# Designing a minibinder for a Chloroflexota pyridoxamine 5'-phosphate oxidase domain protein

How does a helical binder fit a surface that mixes positively charged arginines, small polar serines and nonpolar side chains? Covering a polar group displaces the water around it, while covering a nonpolar one calls for a matching shape. This is the problem posed by a site on the pyridoxamine 5'-phosphate oxidase N-terminal domain-containing protein from unclassified Chloroflexota.

Target sequence: MPALPCDPAGATLSTAQRRFLVDARRAILATIDDRGWPRPVPICYVLLGEDRPVLWTPIDEKPKRVHDPMHLARIRDISSRPAVAVLVDRWSEDWSELAWLRLHGRARVLPQPAGDVLEALRDKYSQYREHRLEARPIIRIELERVTSWGRLA

Starting minibinder, 90 residues: SNAEVRQLQQLFAENVAYYEKNKGIKSLDDVVITLEGLIERGKRLRKQAIAAGEEEDARELKELLKKLRAKLKEVKKLLKKRKAEAAAAN

Computed backbone of the complex, before any changes:
Amino acid sequence: MPALPCDPAGATLSTAQRRFLVDARRAILATIDDRGWPRPVPICYVLLGEDRPVLWTPIDEKPKRVHDPMHLARIRDISSRPAVAVLVDRWSEDWSELAWLRLHGRARVLPQPAGDVLEALRDKYSQYREHRLEARPIIRIELERVTSWGRLA
Amino acid sequence: SNAEVRQLQQLFAENVAYYEKNKGIKSLDDVVITLEGLIERGKRLRKQAIAAGEEEDARELKELLKKLRAKLKEVKKLLKKRKAEAAAAN
């Protein structure tokens, strides 16, 4: 077989990987802070698109009750340094059921979300129907690399 | 790289368009934080372009940084005004 160039852009999700990612309810988003340190935070998200899947995560108002440094930190981190990682895992005391999936991608902070993305978020998380997500930016993550392990299905 | 310069330009344009239509304090806060991050990215890209001898990219980034800084100053001034107005109403 010829040595092909690496395929860094078209991160392809297998059916099992896509199902694992779509079905999960929470993930950890890691951004890079101004000192170069990883900053992991829990997120809600949706995956949209079949051939070029894109992960979307809203800026949630909840941390604002605690001086909201985490919301502004994510915006600043990503605007400055777009490389991100997303981790989704399944924990079980039956270790044959363990699995995780890690995405490496490039994020953009968009100043306002599109309506179809908002509806997808509200379909997955009914609680978001009571939030004004239209009033906040949204994070768009293009997938560049997928790594997974364990029992995804 | 040229693709990274274009992405920075696109993000700047998107944020300017948003700012033109949204003048509430929360919206202005978001714009300020975003522009600050874009400025830091632009500075890093320009340093990299200079080190790589990419003079055209470096010049484009210098001009873009001027526009970013000017817009940031404008948005911060409006934000300060809006915060002062809100404080006086209390």
């Amino acid at each position: 077989m010829p040595a092909l160039p690496c395929d860094p852009a078209g991160a392809t999700l297998s059916t099992a990987q896509r199902r694992f990612l779509v079905d999960a309810r929470r993930a950890i988003l890691a951004t890079i802070d101004d000192r170069g340190w990883p900053r992991p935070v829990p997120i809600c998200y949706v995956l949209l698109g079949e051939d070029r899947p894109v992960l979307w995560t809203p800026i949630d108002e909840k941390p604002k009750r605690v001086h909201d440094p985490m919301h502004l930190a994510r915006i600043r981190d990503i605007s400055s340094r777009p490389a991100v990682a997303v981790l989704v895992d399944r924990w079980s005391e039956d270790w044959s059921e363990l699995a995780w999936l890690r995405l490496h991608g490039r994020a953009r902070v968009l100043p306002q979300p599109a309506g179809d993305v908002l509806e997808a978020l509200r379909d997955k998380y009914s609680q978001y129907r009571e939030h004004r997500l239209e009033a906040r930016p949204i994070i768009r993550i293009e997938l560049e690399r997928v790594t997974s392990w364990g029992r995804l299905a | 790289s040229n693709a990274e310069v274009r992405q920075l330009q696109q993000l700047f344009a998107e944020n300017v368009a948003y700012y033109e239509k949204n003048k509430g304090i929360k919206s202005l806060d978001d714009v300020v934080i975003t522009l600050e991050g874009l400025i830091e990215r632009g500075k890093r890209l320009r340093k990299q372009a200079i080190a790589a001898g990419e003079e055209e990219d470096a010049r484009e980034l210098k001009e873009l940084l001027k526009k970013l800084r000017a817009k940031l100053k404008e948005v911060k001034k409006l934000l300060k005004k809006r915060k002062a107005e809100a404080a006086a109403a209390n």

All structures here are modeled, and the effects on binding are estimates that no experiment has tested. Each variant makes one substitution in the parent sequence, meaning the best design so far, and replaces it only by ranking better.

## Q7E

What happens when Q7, on the binder's first helix, takes a negative charge?

Prediction: Q7E ranks better. Glutamine rests against target R108, whereas glutamate forms salt bridges with both R106 and R108. A similarly sized side chain with a complementary charge probably suits these strand arginines. E7 joins the parent sequence.

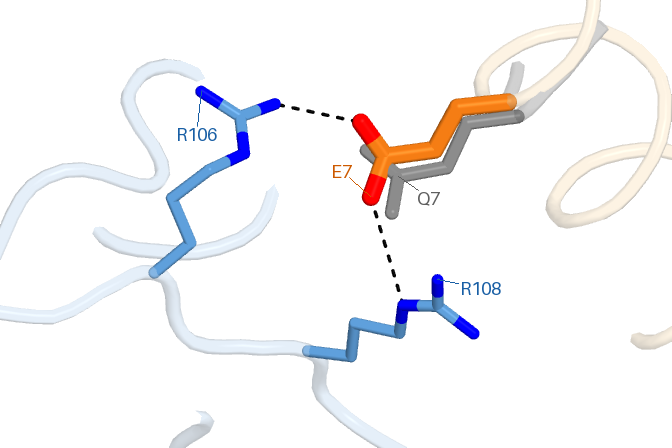
Q7E beside target R106 and R108, with the old side chain gray, the new one orange and target residues blue. Dashes in these pictures mark polar contacts in a single prediction; the text goes by what most predictions agree on, which may be fewer bonds.

## R44P

How does proline fare at position 44, in the binder's second helix?

Prediction: R44P ranks far worse. Arginine hydrogen-bonds to target S80, including its backbone, and lies against R81. The proline variant cannot be placed reliably on the target. Proline lacks an amide hydrogen, so it may distort the helix as well as remove those interactions.

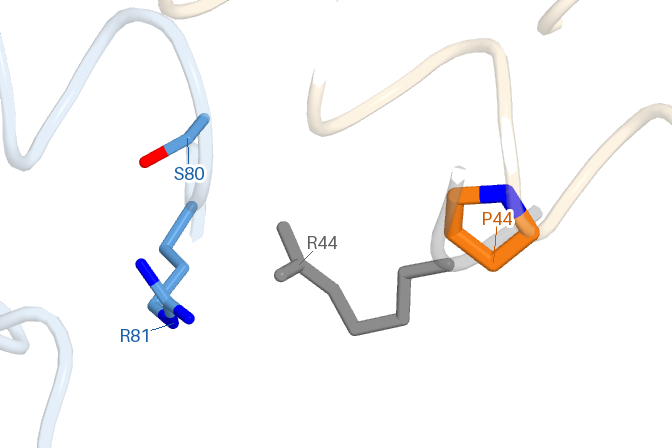
R44P with target S80 and R81.

## I33A

What does trimming binder I33 to alanine do?

Prediction: I33A is expected to enhance affinity. This second-helix position shifts from touching target I75 and R76 to touching L72 and I75. Elsewhere, binder E14 gains a salt bridge to target R108 as E7 loses its own, and binder D30 gains contacts with target H71 and I75. Removing a β-branched side chain may let the helix settle differently. A33 is carried forward.

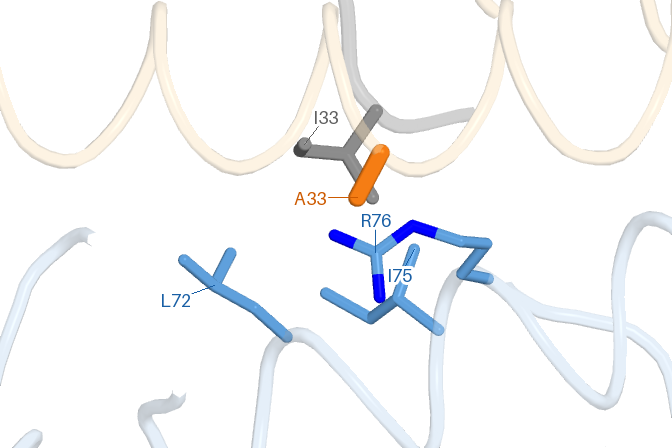
I33A with target L72, I75 and R76.

## L38Y

Does an aromatic ring at binder position 38 make a difference?

Prediction: L38Y leaves the ranking about level. Both side chains sit against S79 on the target's helix, and the ring and hydroxyl find no additional partner. The parent sequence keeps leucine.

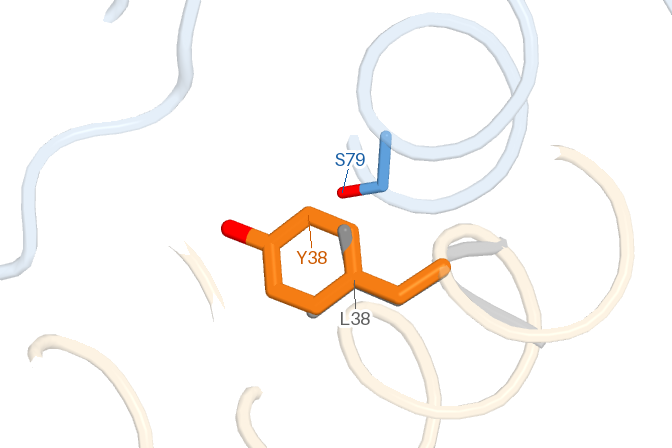
L38Y with target S79.

## R44Y

What follows from replacing binder R44 with tyrosine?

Prediction: R44Y is expected to reduce affinity sharply. The modeled binding arrangement becomes uncertain, so no new contacts can be assigned. Tyrosine is compatible with a helix, which suggests that its rigid ring fits poorly where arginine meets target S80 and R81. R44 stays.

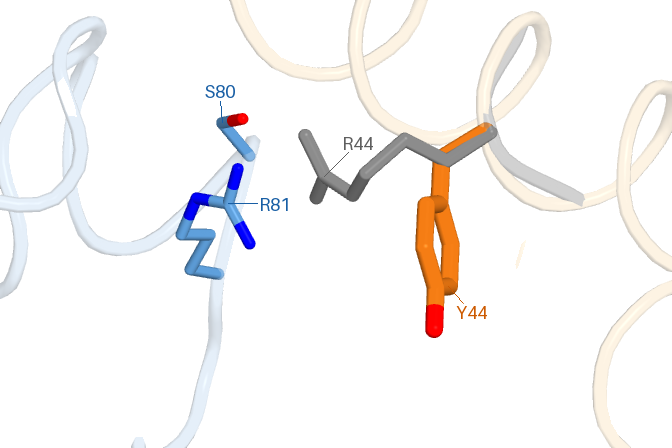
R44Y laid onto the earlier design's pose, with target S80 and R81.

## D30F

How does the design respond when binder D30 becomes phenylalanine?

Prediction: D30F ranks far better. Aspartate, on the second helix, forms a salt bridge with target R136 and a hydrogen bond with H71 while touching I75 and P137. Phenylalanine gives up both polar interactions, keeps I75 and P137, and adds V109, L110 and P111. Covering this nonpolar patch is apparently worth more than the lost pairings. F30 enters the parent sequence.

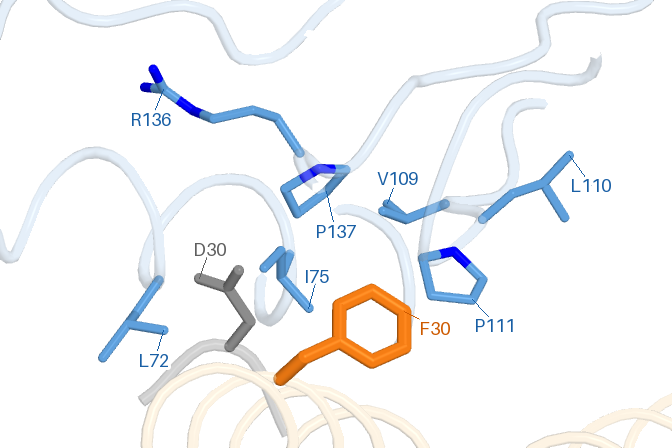
D30F with target L72, I75, V109, L110, P111, R136 and P137.

## F30Y

What does adding a hydroxyl to binder F30 do?

Prediction: F30Y ranks about the same. Tyrosine touches the same nonpolar residues and adds a hydrogen bond to the backbone of target V109. That bond may only repay the cost of taking the hydroxyl out of water. F30 remains.

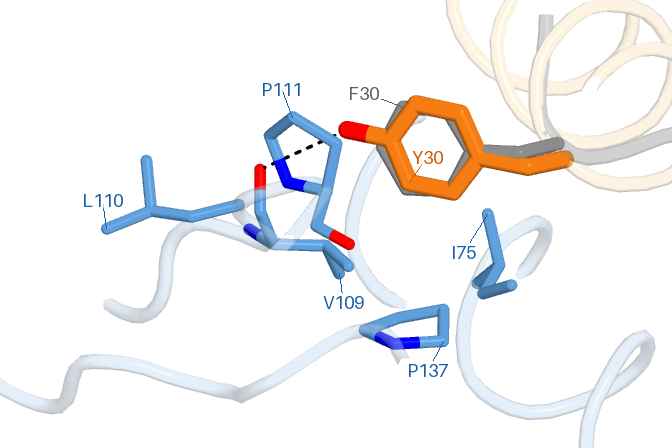
F30Y with target I75, V109, L110, P111 and P137.

## D29M

What if the neighboring binder residue, D29, becomes methionine?

Prediction: Little change in affinity is expected from D29M. Aspartate only grazes target L72, while methionine lies against both H67 and L72. Binder A33 loses its own contact with L72, so the gain and loss may cancel. The substitution is not kept.

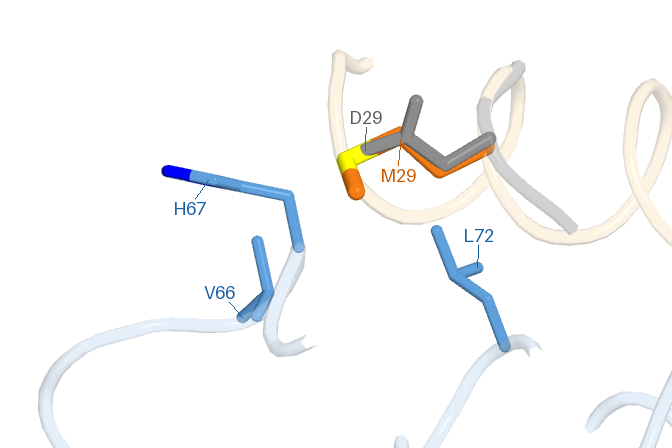
D29M with target V66, H67 and L72.

## E36R

How does reversing the charge of binder E36 affect the design?

Prediction: E36R ranks roughly level with the parent sequence. The salt bridge from the second helix to target R76 gives way to two nearby positive charges, yet the side chains still touch. The original charge pair seems to contribute little, perhaps because water screens it. E36 stays.

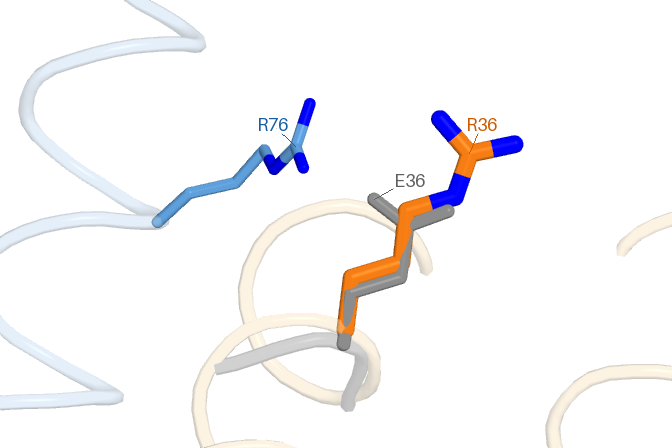
E36R with target R76.

## F30L

What happens when leucine replaces the ring of binder F30?

Prediction: With F30L, the ranking is essentially unchanged. Leucine retains target I75, P111 and P137 but no longer reaches V109 or L110. Nonpolar character therefore appears to matter more here than aromaticity. The parent sequence retains F30.

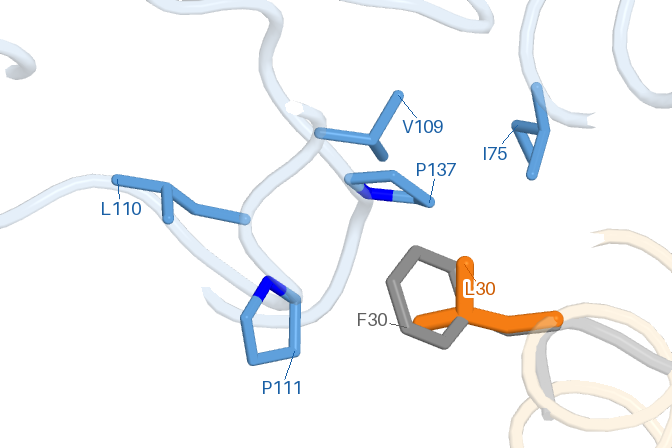
F30L with target I75, V109, L110, P111 and P137.

## E36Q

What does a neutral amide do in place of binder E36?

Prediction: E36Q should leave predicted affinity about the same. Glutamine rests on target R76 without the salt bridge. Negative, positive and neutral side chains all rank alike, suggesting little preference for charge at this position. Glutamate is kept.

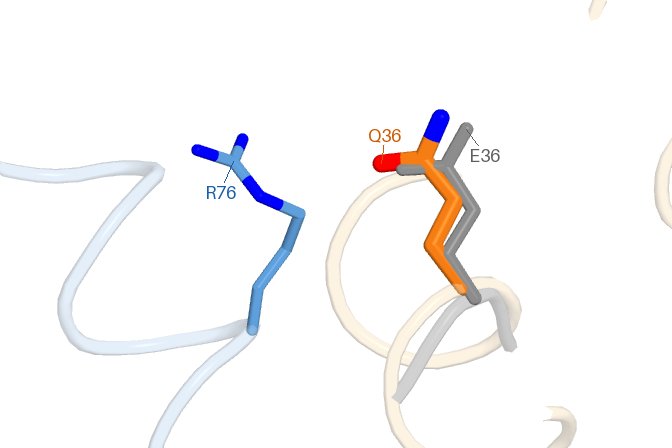
E36Q with target R76.

## R41V

How does valine compare with R41 on the binder's second helix?

Prediction: R41V ranks far worse. Arginine hydrogen-bonds to the backbone of target I78 and S79 and lies against S80 and P82, despite the nearby charge of R106. Valine touches only S80. Other binder residues also lose interactions: E7 with target R106, L38 with S79, and R44 a hydrogen bond with S80. The long arginine may help seat this whole region, and it stays.

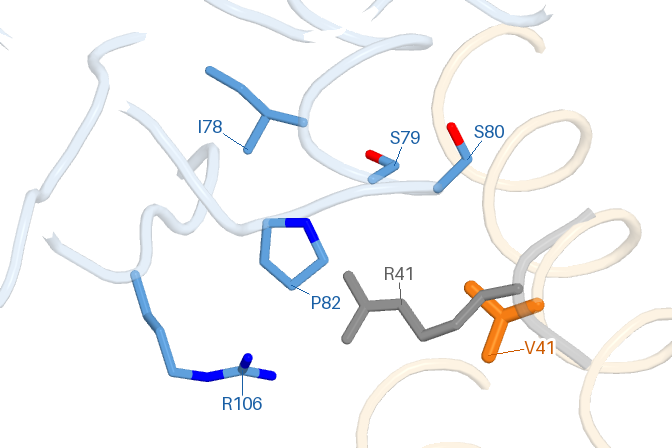
R41V with target I78, S79, S80, P82 and R106.

## L45E

What comes of changing binder L45 to glutamate?

Prediction: L45E hardly moves the ranking and is not adopted. Neither side chain at this second-helix position makes lasting contact with the target. Binder R41 nevertheless loses its hydrogen bonds to the backbone of target I78 and S79. The contacts do not explain why this is tolerated, and they caution against crediting those bonds alone for R41's importance.

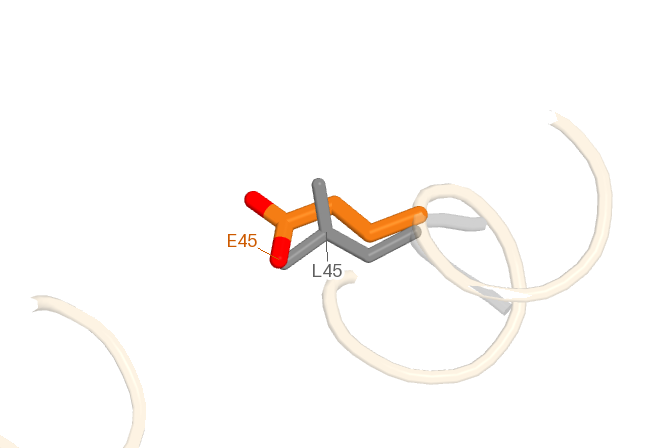
L45E, with no target residue close enough to be drawn.

## E14L

What if E14, on the binder's first helix, becomes leucine?

Prediction: E14L is expected to reduce affinity. The salt bridge to target R108 is replaced by contact with P111, and binder K26 now touches target V66. These additions apparently fail to compensate for leaving R108 without its acidic partner. E14 is retained.

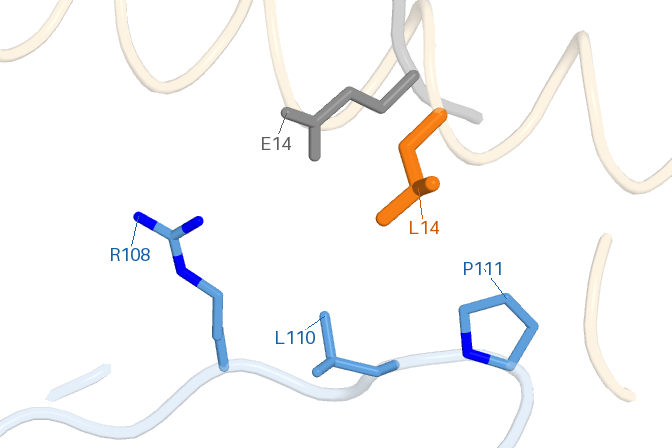
E14L with target R108, L110 and P111.

## A33Q

How does lengthening binder A33 to glutamine play out?

Prediction: A33Q ranks on a par with the parent sequence, which keeps alanine. Both residues touch target L72 and I75. Small size alone is thus unlikely to explain alanine's advantage over isoleucine, and the absence of branching near the backbone may matter more.

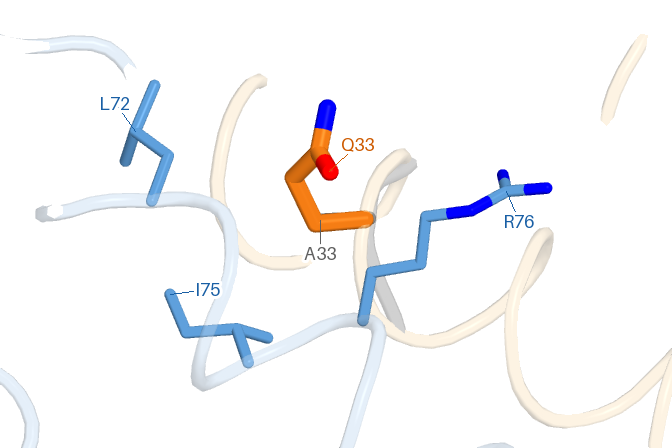
A33Q with target L72, I75 and R76.

## E7D

What does shortening binder E7 to aspartate do?

Prediction: E7D brings no clear change in rank. Aspartate loses the salt bridge to target R106 and has no stable partner, but binder E4 pairs with R106 instead. An acid one helical turn away may be able to do the same job. E7 remains.

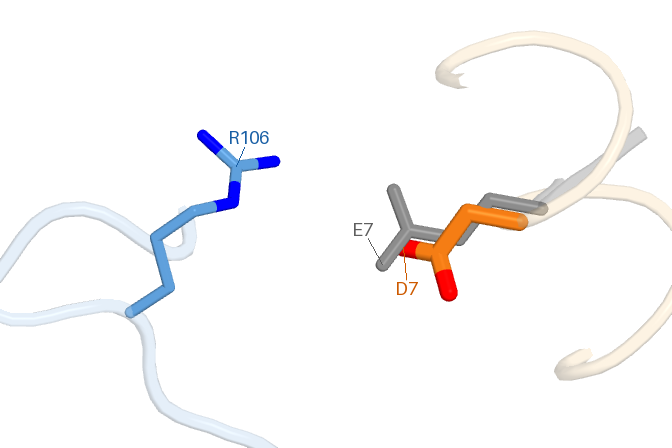
E7D with target R106.

## R44D

What happens when binder R44 takes the opposite charge?

Prediction: R44D ranks about the same and is not carried forward. Aspartate gives up the hydrogen bonds to target S80 but forms a salt bridge with R81, where arginine brings like charges together. This may be an even trade, with either residue offering polar interactions that proline and tyrosine seem unable to replace.

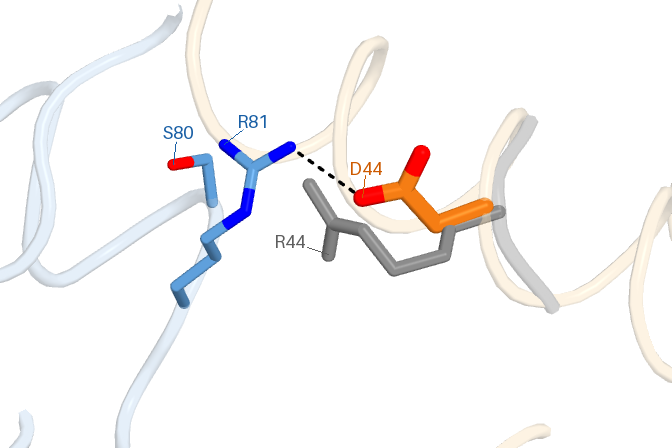
R44D with target S80 and R81.

## Q7E, D30F and I33A together

The best design carries these three substitutions and ranks far better than the start, with a confidently predicted interface.

Final sequence: SNAEVRELQQLFAENVAYYEKNKGIKSLDFVVATLEGLIERGKRLRKQAIAAGEEEDARELKELLKKLRAKLKEVKKLLKKRKAEAAAAN

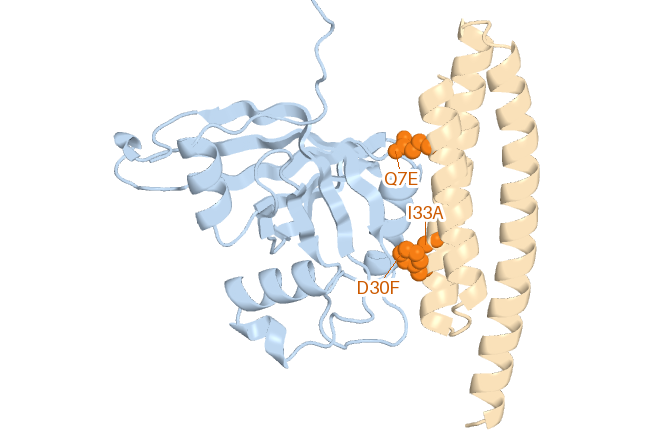
The final complex, with the target pale blue, the binder pale orange and the side chains changed by Q7E, D30F and I33A as orange spheres.

## What does this target want from a binder?

The predictions favor a hydrophobic side chain at binder position 30, against target I75, P111 and P137. Phenylalanine, tyrosine and leucine serve about equally, while aspartate ranks far worse than phenylalanine. At nearby position 33, alanine or glutamine is preferred to isoleucine.

On the first helix, they favor acidic partners for the target's strand arginines: binder E14 for R108, and binder E7, or possibly E4, for R106. Where the target's helix runs into a loop, from I78 to P82, they favor arginine at binder position 41 and either arginine or aspartate at 44.

The substitutions to avoid are valine at 41, proline or tyrosine at 44 and, less severely, leucine at 14. Binder positions 29, 36, 38 and 45 tolerate the substitutions tried, and an extra modeled contact does not by itself make a design rank better.